Editing a minibinder against a Vibrio RNase H1/viroplasmin domain-containing protein

The target is an RNase H1/viroplasmin domain-containing protein from Vibrio, or possibly one domain of it: MAKKKYYAVYWGRRTGVFDSWEQVKELVLKYDDAKYKGFPTQQEAVDAFRENYAKVQAETKAKRNEKFSAMRAKRKNK

The starting binder is a 77-residue minibinder: SILKAYAKEVVAETVAELKAKGKKVTPKIVAEAEDQAEDTAEPVEEYEKGKSLAKQMEELRELVKIVVNTIVMMNSS

The site centres on a target strand running from Lys35 to Gly38. Target Tyr36, Trp21, Val28 and Leu29 offer a largely hydrophobic surface, and lysines are plentiful around it, including Lys3, Lys4, Lys25 and Lys37. The binder's third helix lies along the strand and reaches target Tyr10, Asn52 and Lys55, while its second helix covers Trp21 and brings acidic side chains to the lysines.

All structures and binding effects here are computed rather than measured, and may be mistaken. Each mutant is compared with the parent, the best design up to that point, and every edit is in the binder.

According to the prediction, the mutant with Pro43 to Ala and Val67 to Leu binds far worse than the parent. In the parent, Pro43 rests against target Trp21, and Val67 against target Tyr36 and Lys37. The mutant cannot be placed reliably, so its contacts are unknown. Leucine may fit poorly against the strand, or removing the proline may reshape the second helix.

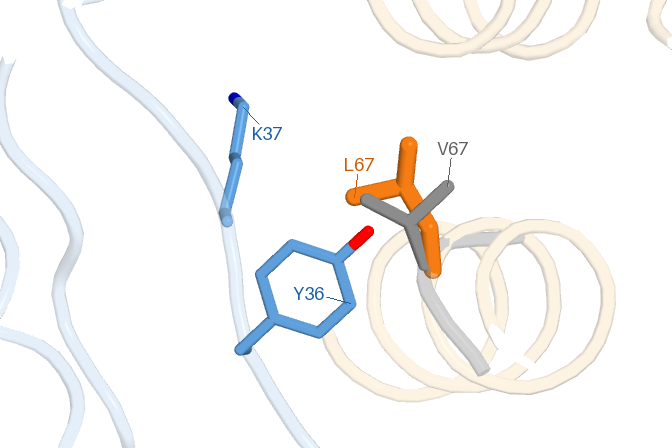
Val67 to Leu is overlaid on the parent's pose, with the old side chain gray, the new one orange, and target Tyr36 and Lys37 blue. Here and below, any dashes link polar atoms that lie close in one sampled model; the text goes by what most predictions agree on, which may be fewer bonds.

For the binder carrying Glu32 to Asn and Met74 to Arg, the modelled association is strongly disfavored. Asn32 only grazes target Lys37, where the glutamate made a salt bridge. Arg74 keeps methionine's contact with target Asn52 but leaves Tyr10 and puts a positive charge near that same lysine. Salt bridges to target Lys3 and Lys4 also go. Both edits plausibly make the surroundings of Lys37 less welcoming.

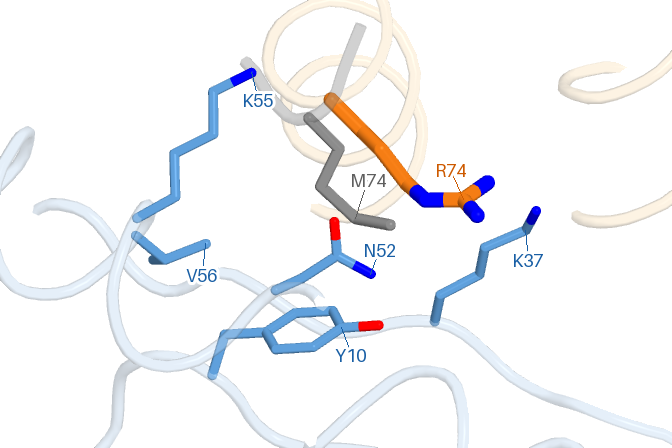
Met74 to Arg is shown with target Tyr10, Lys37, Asn52 and Lys55.

Gln36 to Tyr with Glu59 to Asp is expected to weaken binding greatly. The tyrosine keeps glutamine's contacts with target Lys37 and Gly38, including the hydrogen bond to the Gly38 backbone, but the shorter Asp59 hardly reaches target Leu29. Binder Glu32, Asp35 and Val44 also lose contacts with target Lys37, Lys4 and Trp21, respectively, which suggests that the second helix shifts, perhaps to accommodate the ring.

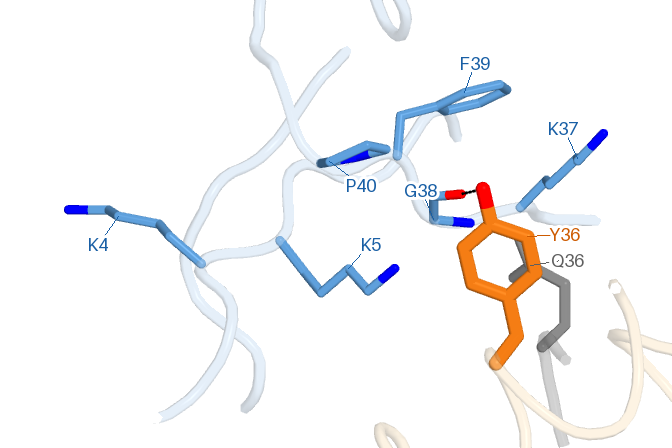
Gln36 to Tyr is shown with target Lys4, Lys5 and Lys37 through Pro40.

With Glu34 to Leu and Val67 to Ile, the binder is predicted to hold the target about as firmly as the parent. Position 34 makes no lasting contact as either residue. Ile67 stays on target Tyr36 and leaves Lys37, which binder Met74 now touches, while binder Leu63 loses a backbone hydrogen bond to Tyr36. A slightly larger beta-branched side chain seems tolerable at 67, but neither edit is kept.

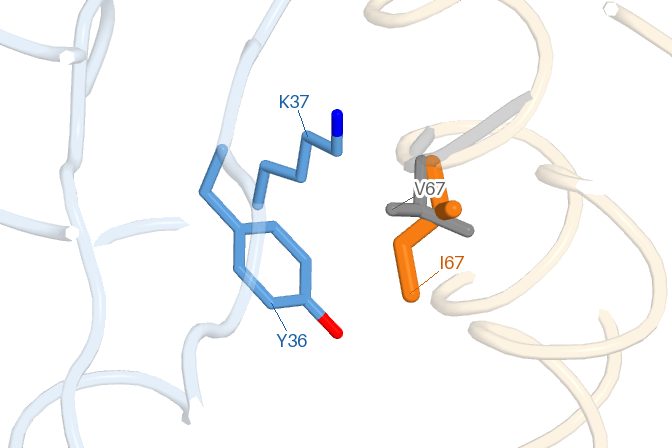
Val67 to Ile is shown with target Tyr36 and Lys37.

The mutant with Glu62 to Asn and Met74 to Gln is computed to bind far less tightly. The parent's Glu62 lies against target Leu29 and Lys30 and hydrogen bonds to the Lys30 backbone, and its Met74 lies against target Tyr10 and Asn52. No dependable complex emerges for the mutant. It may loosen the third helix at two places, but the effects cannot be separated.

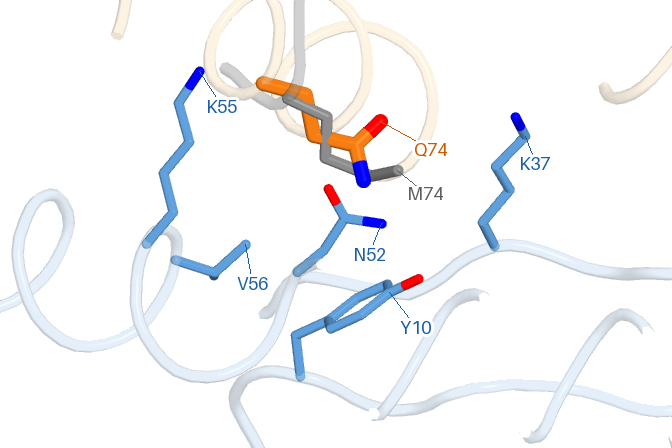
Met74 to Gln is overlaid on the parent's pose beside target Tyr10, Lys37, Asn52 and Lys55.

Relative to the parent, Met73 to His makes a much poorer binder in the prediction. Methionine fits among target Lys35, Val56 and Glu59, bridging the strand and a helix. The mutant's placement is uncertain, but this single edit accounts for the loss. A rigid, polar ring probably cannot fill the space as the flexible methionine does.

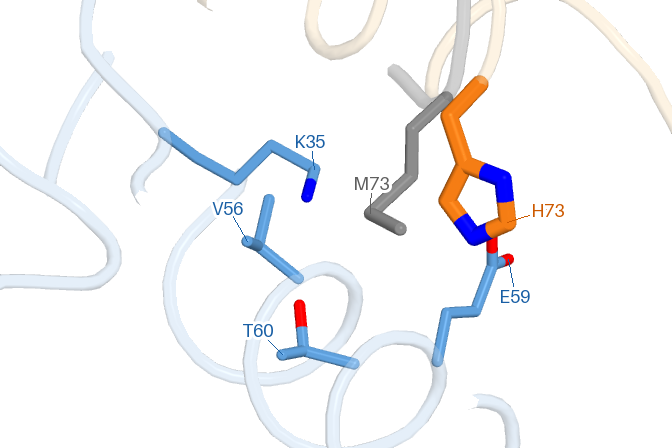
Met73 to His is overlaid on the parent's pose beside target Lys35, Val56, Glu59 and Thr60.

The prediction has the mutant with Glu58 to Arg and Ile66 to Met binding much like the parent. Position 58 has no steady partner before or after. Met66 retains target Val28, Ala34 and Tyr36 and trades Lys35 for Leu29, while binder Asn69 picks up Lys35. This patch appears to accept either hydrophobic side chain, and the parent stays.

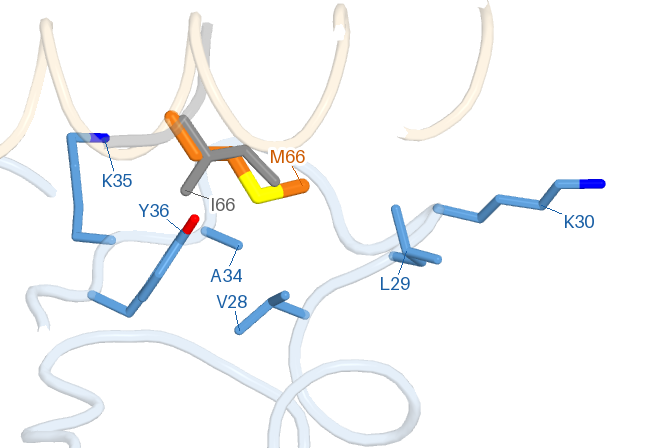
Ile66 to Met is shown with target Val28, Leu29, Ala34, Lys35 and Tyr36.

For Asp39 to Tyr, the computed association is on par with the parent's. The aspartate's salt bridge to target Lys4 gives way to ring contacts with target Lys5, Gly38, Phe39 and Pro40. Binder Asp35 also loses its bridge to Lys4, and binder Glu42 switches from target Lys3 to Lys5. New packing seems to offset lost charge pairing, and the edit is not adopted.

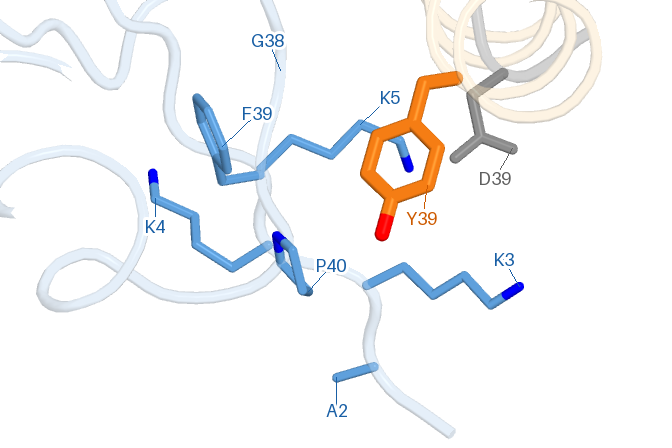
Asp39 to Tyr is shown with target Lys4, Lys5, Gly38, Phe39 and Pro40.

Asp35 to Lys is expected to leave binding essentially as it is. The aspartate touches target Met1 and pairs with Lys4, whereas the lysine finds no stable partner. Binder Asp39 gains a salt bridge to target Lys5, so the target's N-terminal loop may simply rearrange its pairings. The parent is unchanged.

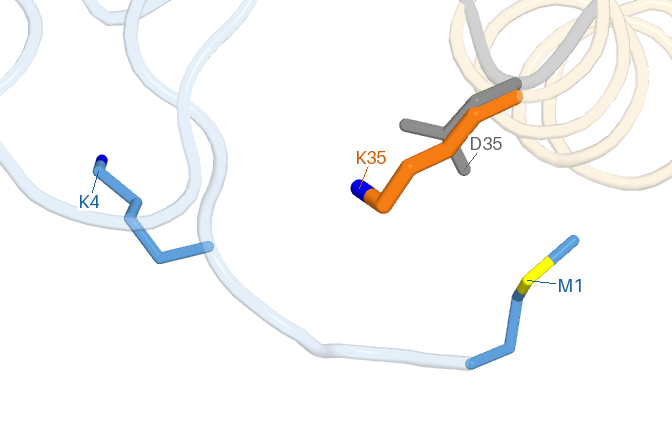
Asp35 to Lys is shown with target Met1 and Lys4.

With Asp35 to Gln and Asn69 to Gln, the modelled binder holds the target far less firmly. The edits remove a charge partner of target Lys4 and lengthen a side chain that just brushes target Lys35, and no trustworthy pose results. Since binder position 35 tolerates lysine, suspicion falls on 69 or on the combination, though the contacts do not explain so large a loss.

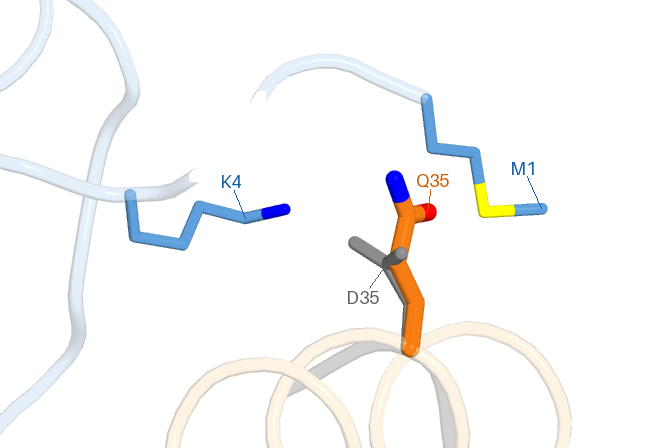
Asp35 to Gln is overlaid on the parent's pose beside target Met1 and Lys4.

The mutant with Tyr47 to Val and Thr70 to Asn is predicted to bind less tightly. Val47 still touches target Trp21 and Glu22, though it has less surface to offer. Asn70 preserves threonine's hydrogen bond to the target Tyr36 backbone and its contacts with Tyr10 and Lys35, but no longer packs against Tyr36. Thinner packing at either position could be responsible.

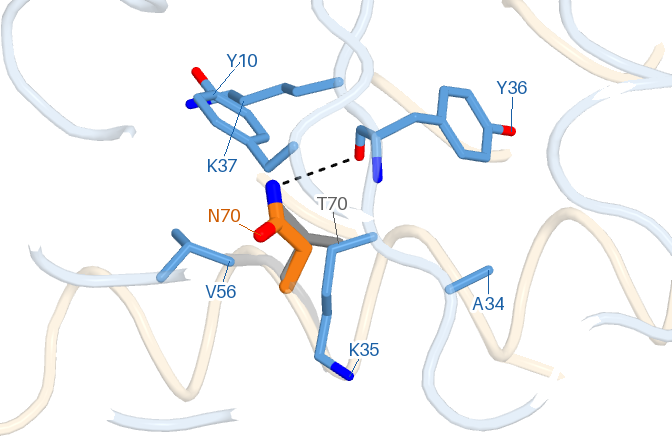
Thr70 to Asn is shown with target Tyr10, Lys35, Tyr36 and Lys37.

Glu58 to Asn makes a binder computed to be roughly equivalent to the parent. Neither side chain engages the target consistently, which fits the earlier tolerance of arginine here. The starting design is still the parent.

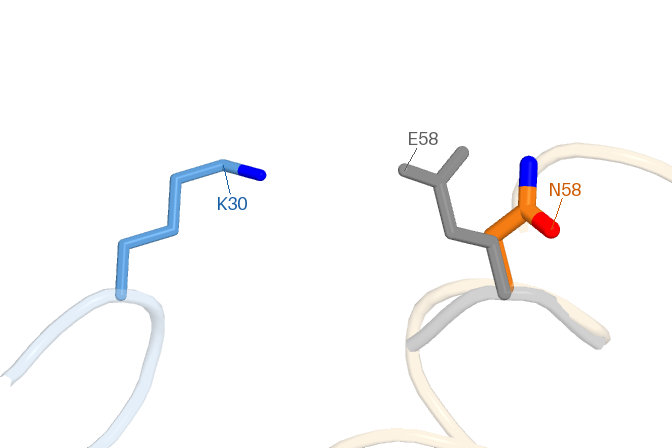
Glu58 to Asn is shown with target Lys30.

According to the prediction, the Leu63 to Glu mutant binds far worse. Leucine sits among target Trp21, Leu29 and Tyr36, and with glutamate there the binder has no well-defined position. The likely cost is burying a carboxylate against nonpolar side chains that cannot replace the water it gives up.

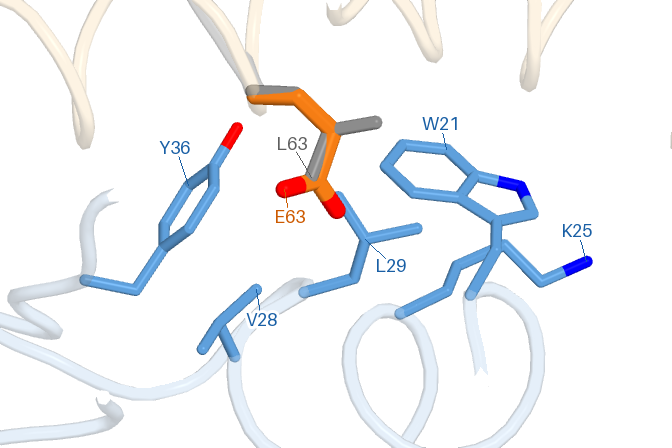
Leu63 to Glu is overlaid on the parent's pose beside target Trp21, Lys25, Val28, Leu29 and Tyr36.

For the binder carrying Glu62 to Gln and Met74 to Glu, the predicted association is favored over the parent's. Gln62 stays on target Leu29 but lets go of Lys30. Glu74 keeps methionine's contacts with target Tyr10, Asn52 and Lys55, and adds a hydrogen bond to Tyr10 and a salt bridge to Lys37. A carboxylate suits a spot between a hydroxyl and an ammonium group, so it is a plausible source of the gain, although neither edit is tested alone. Both pass into the new parent.

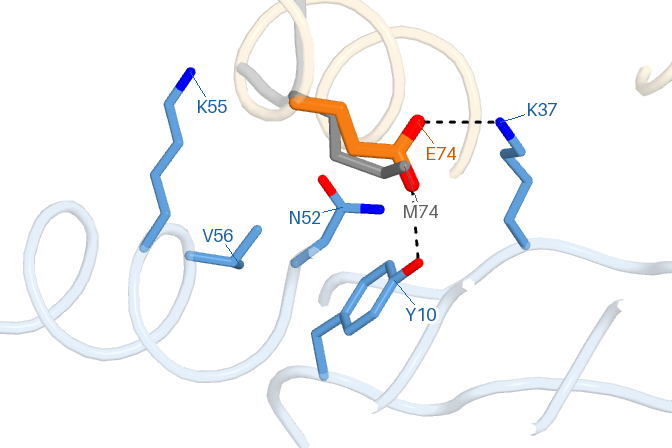
Met74 to Glu is shown with target Tyr10, Lys37, Asn52 and Lys55.

Tyr47 to Asp with Glu74 to Gln is expected to weaken binding. Asp47 still touches target Trp21, but sets a negative charge beside Glu22, where the ring used to rest. Gln74 hydrogen bonds to target Tyr10 and Lys37 but cannot form the salt bridge. Both changes look electrostatically unfavorable, and either could contribute.

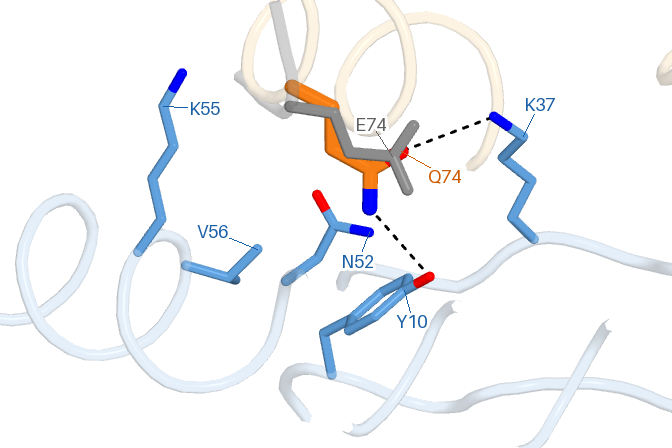
Glu74 to Gln is shown with target Tyr10, Lys37, Asn52 and Lys55.

With Pro43 to Lys, the binder is predicted to hold the target more firmly. Lysine maintains proline's contact with target Trp21 and adds a hydrogen bond to the backbone of target Lys4. Its long chain apparently serves both purposes despite the positive charges nearby. Removing a proline may also steady the helix, though the earlier alanine, paired with another edit, gives no support for that. This mutant becomes the parent.

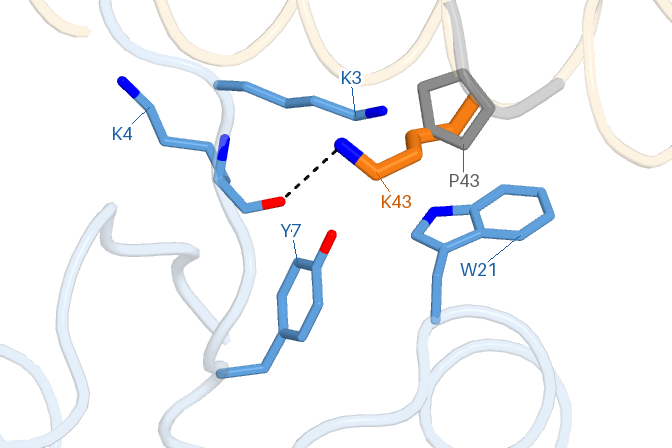
Pro43 to Lys is shown with target Lys3, Lys4, Tyr7 and Trp21.

The Glu38 to Arg mutant is computed to bind about as tightly as the parent. Glutamate touches target Met1, while arginine lies near the like charge of target Lys4, and binder Glu74 gains a hydrogen bond to target Asn52. Any repulsion seems mild or compensated, and the edit is not kept.

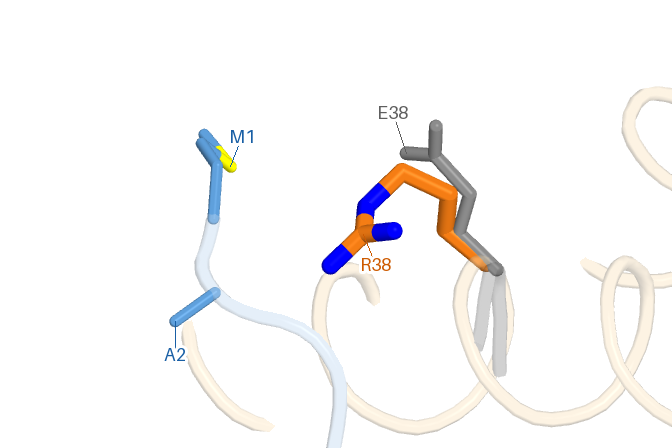
Glu38 to Arg is shown with target Met1 and Ala2.

The best design carries Pro43 to Lys, Glu62 to Gln and Met74 to Glu, and is predicted to bind far better than the start: SILKAYAKEVVAETVAELKAKGKKVTPKIVAEAEDQAEDTAEKVEEYEKGKSLAKQMEELRQLVKIVVNTIVMENSS

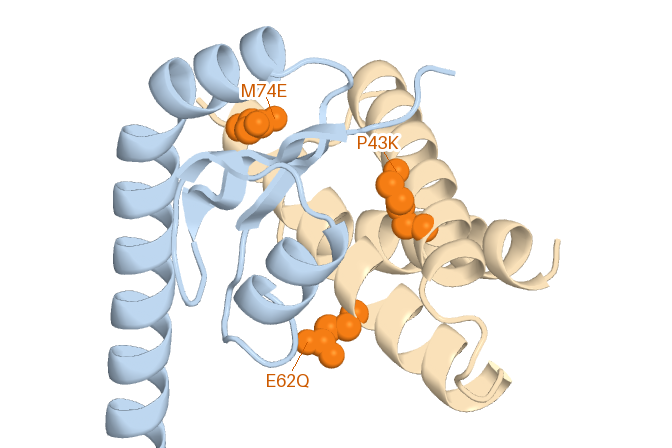
The whole complex is shown with the target pale blue, the binder pale orange, and the side chains that differ from the start as orange spheres.

The predictions favor a binder whose third helix presents a mostly hydrophobic face to target Tyr36 and its neighbours. That means leucine at 63, isoleucine or methionine at 66, valine or isoleucine at 67, and methionine at 73, with Thr70 both packing and hydrogen bonding to the strand. Around this core they favor an acid at 74 facing target Tyr10 and Lys37, seen together with glutamine at 62. On the second helix they favor lysine at 43, spanning target Trp21 and the Lys4 backbone. Binder Glu32, Gln36 and Tyr47 look worth keeping, though that evidence comes only from paired edits.

The clearest things to avoid, by prediction, are glutamate at 63 and histidine at 73. Less certainly, the same goes for a positive charge beside target Lys37 or a negative one beside target Glu22. Binder positions 34 and 58, which have no steady contact, and 35, 38 and 39, which face the target's N-terminal loop, each accept at least one very different side chain with little predicted change in binding.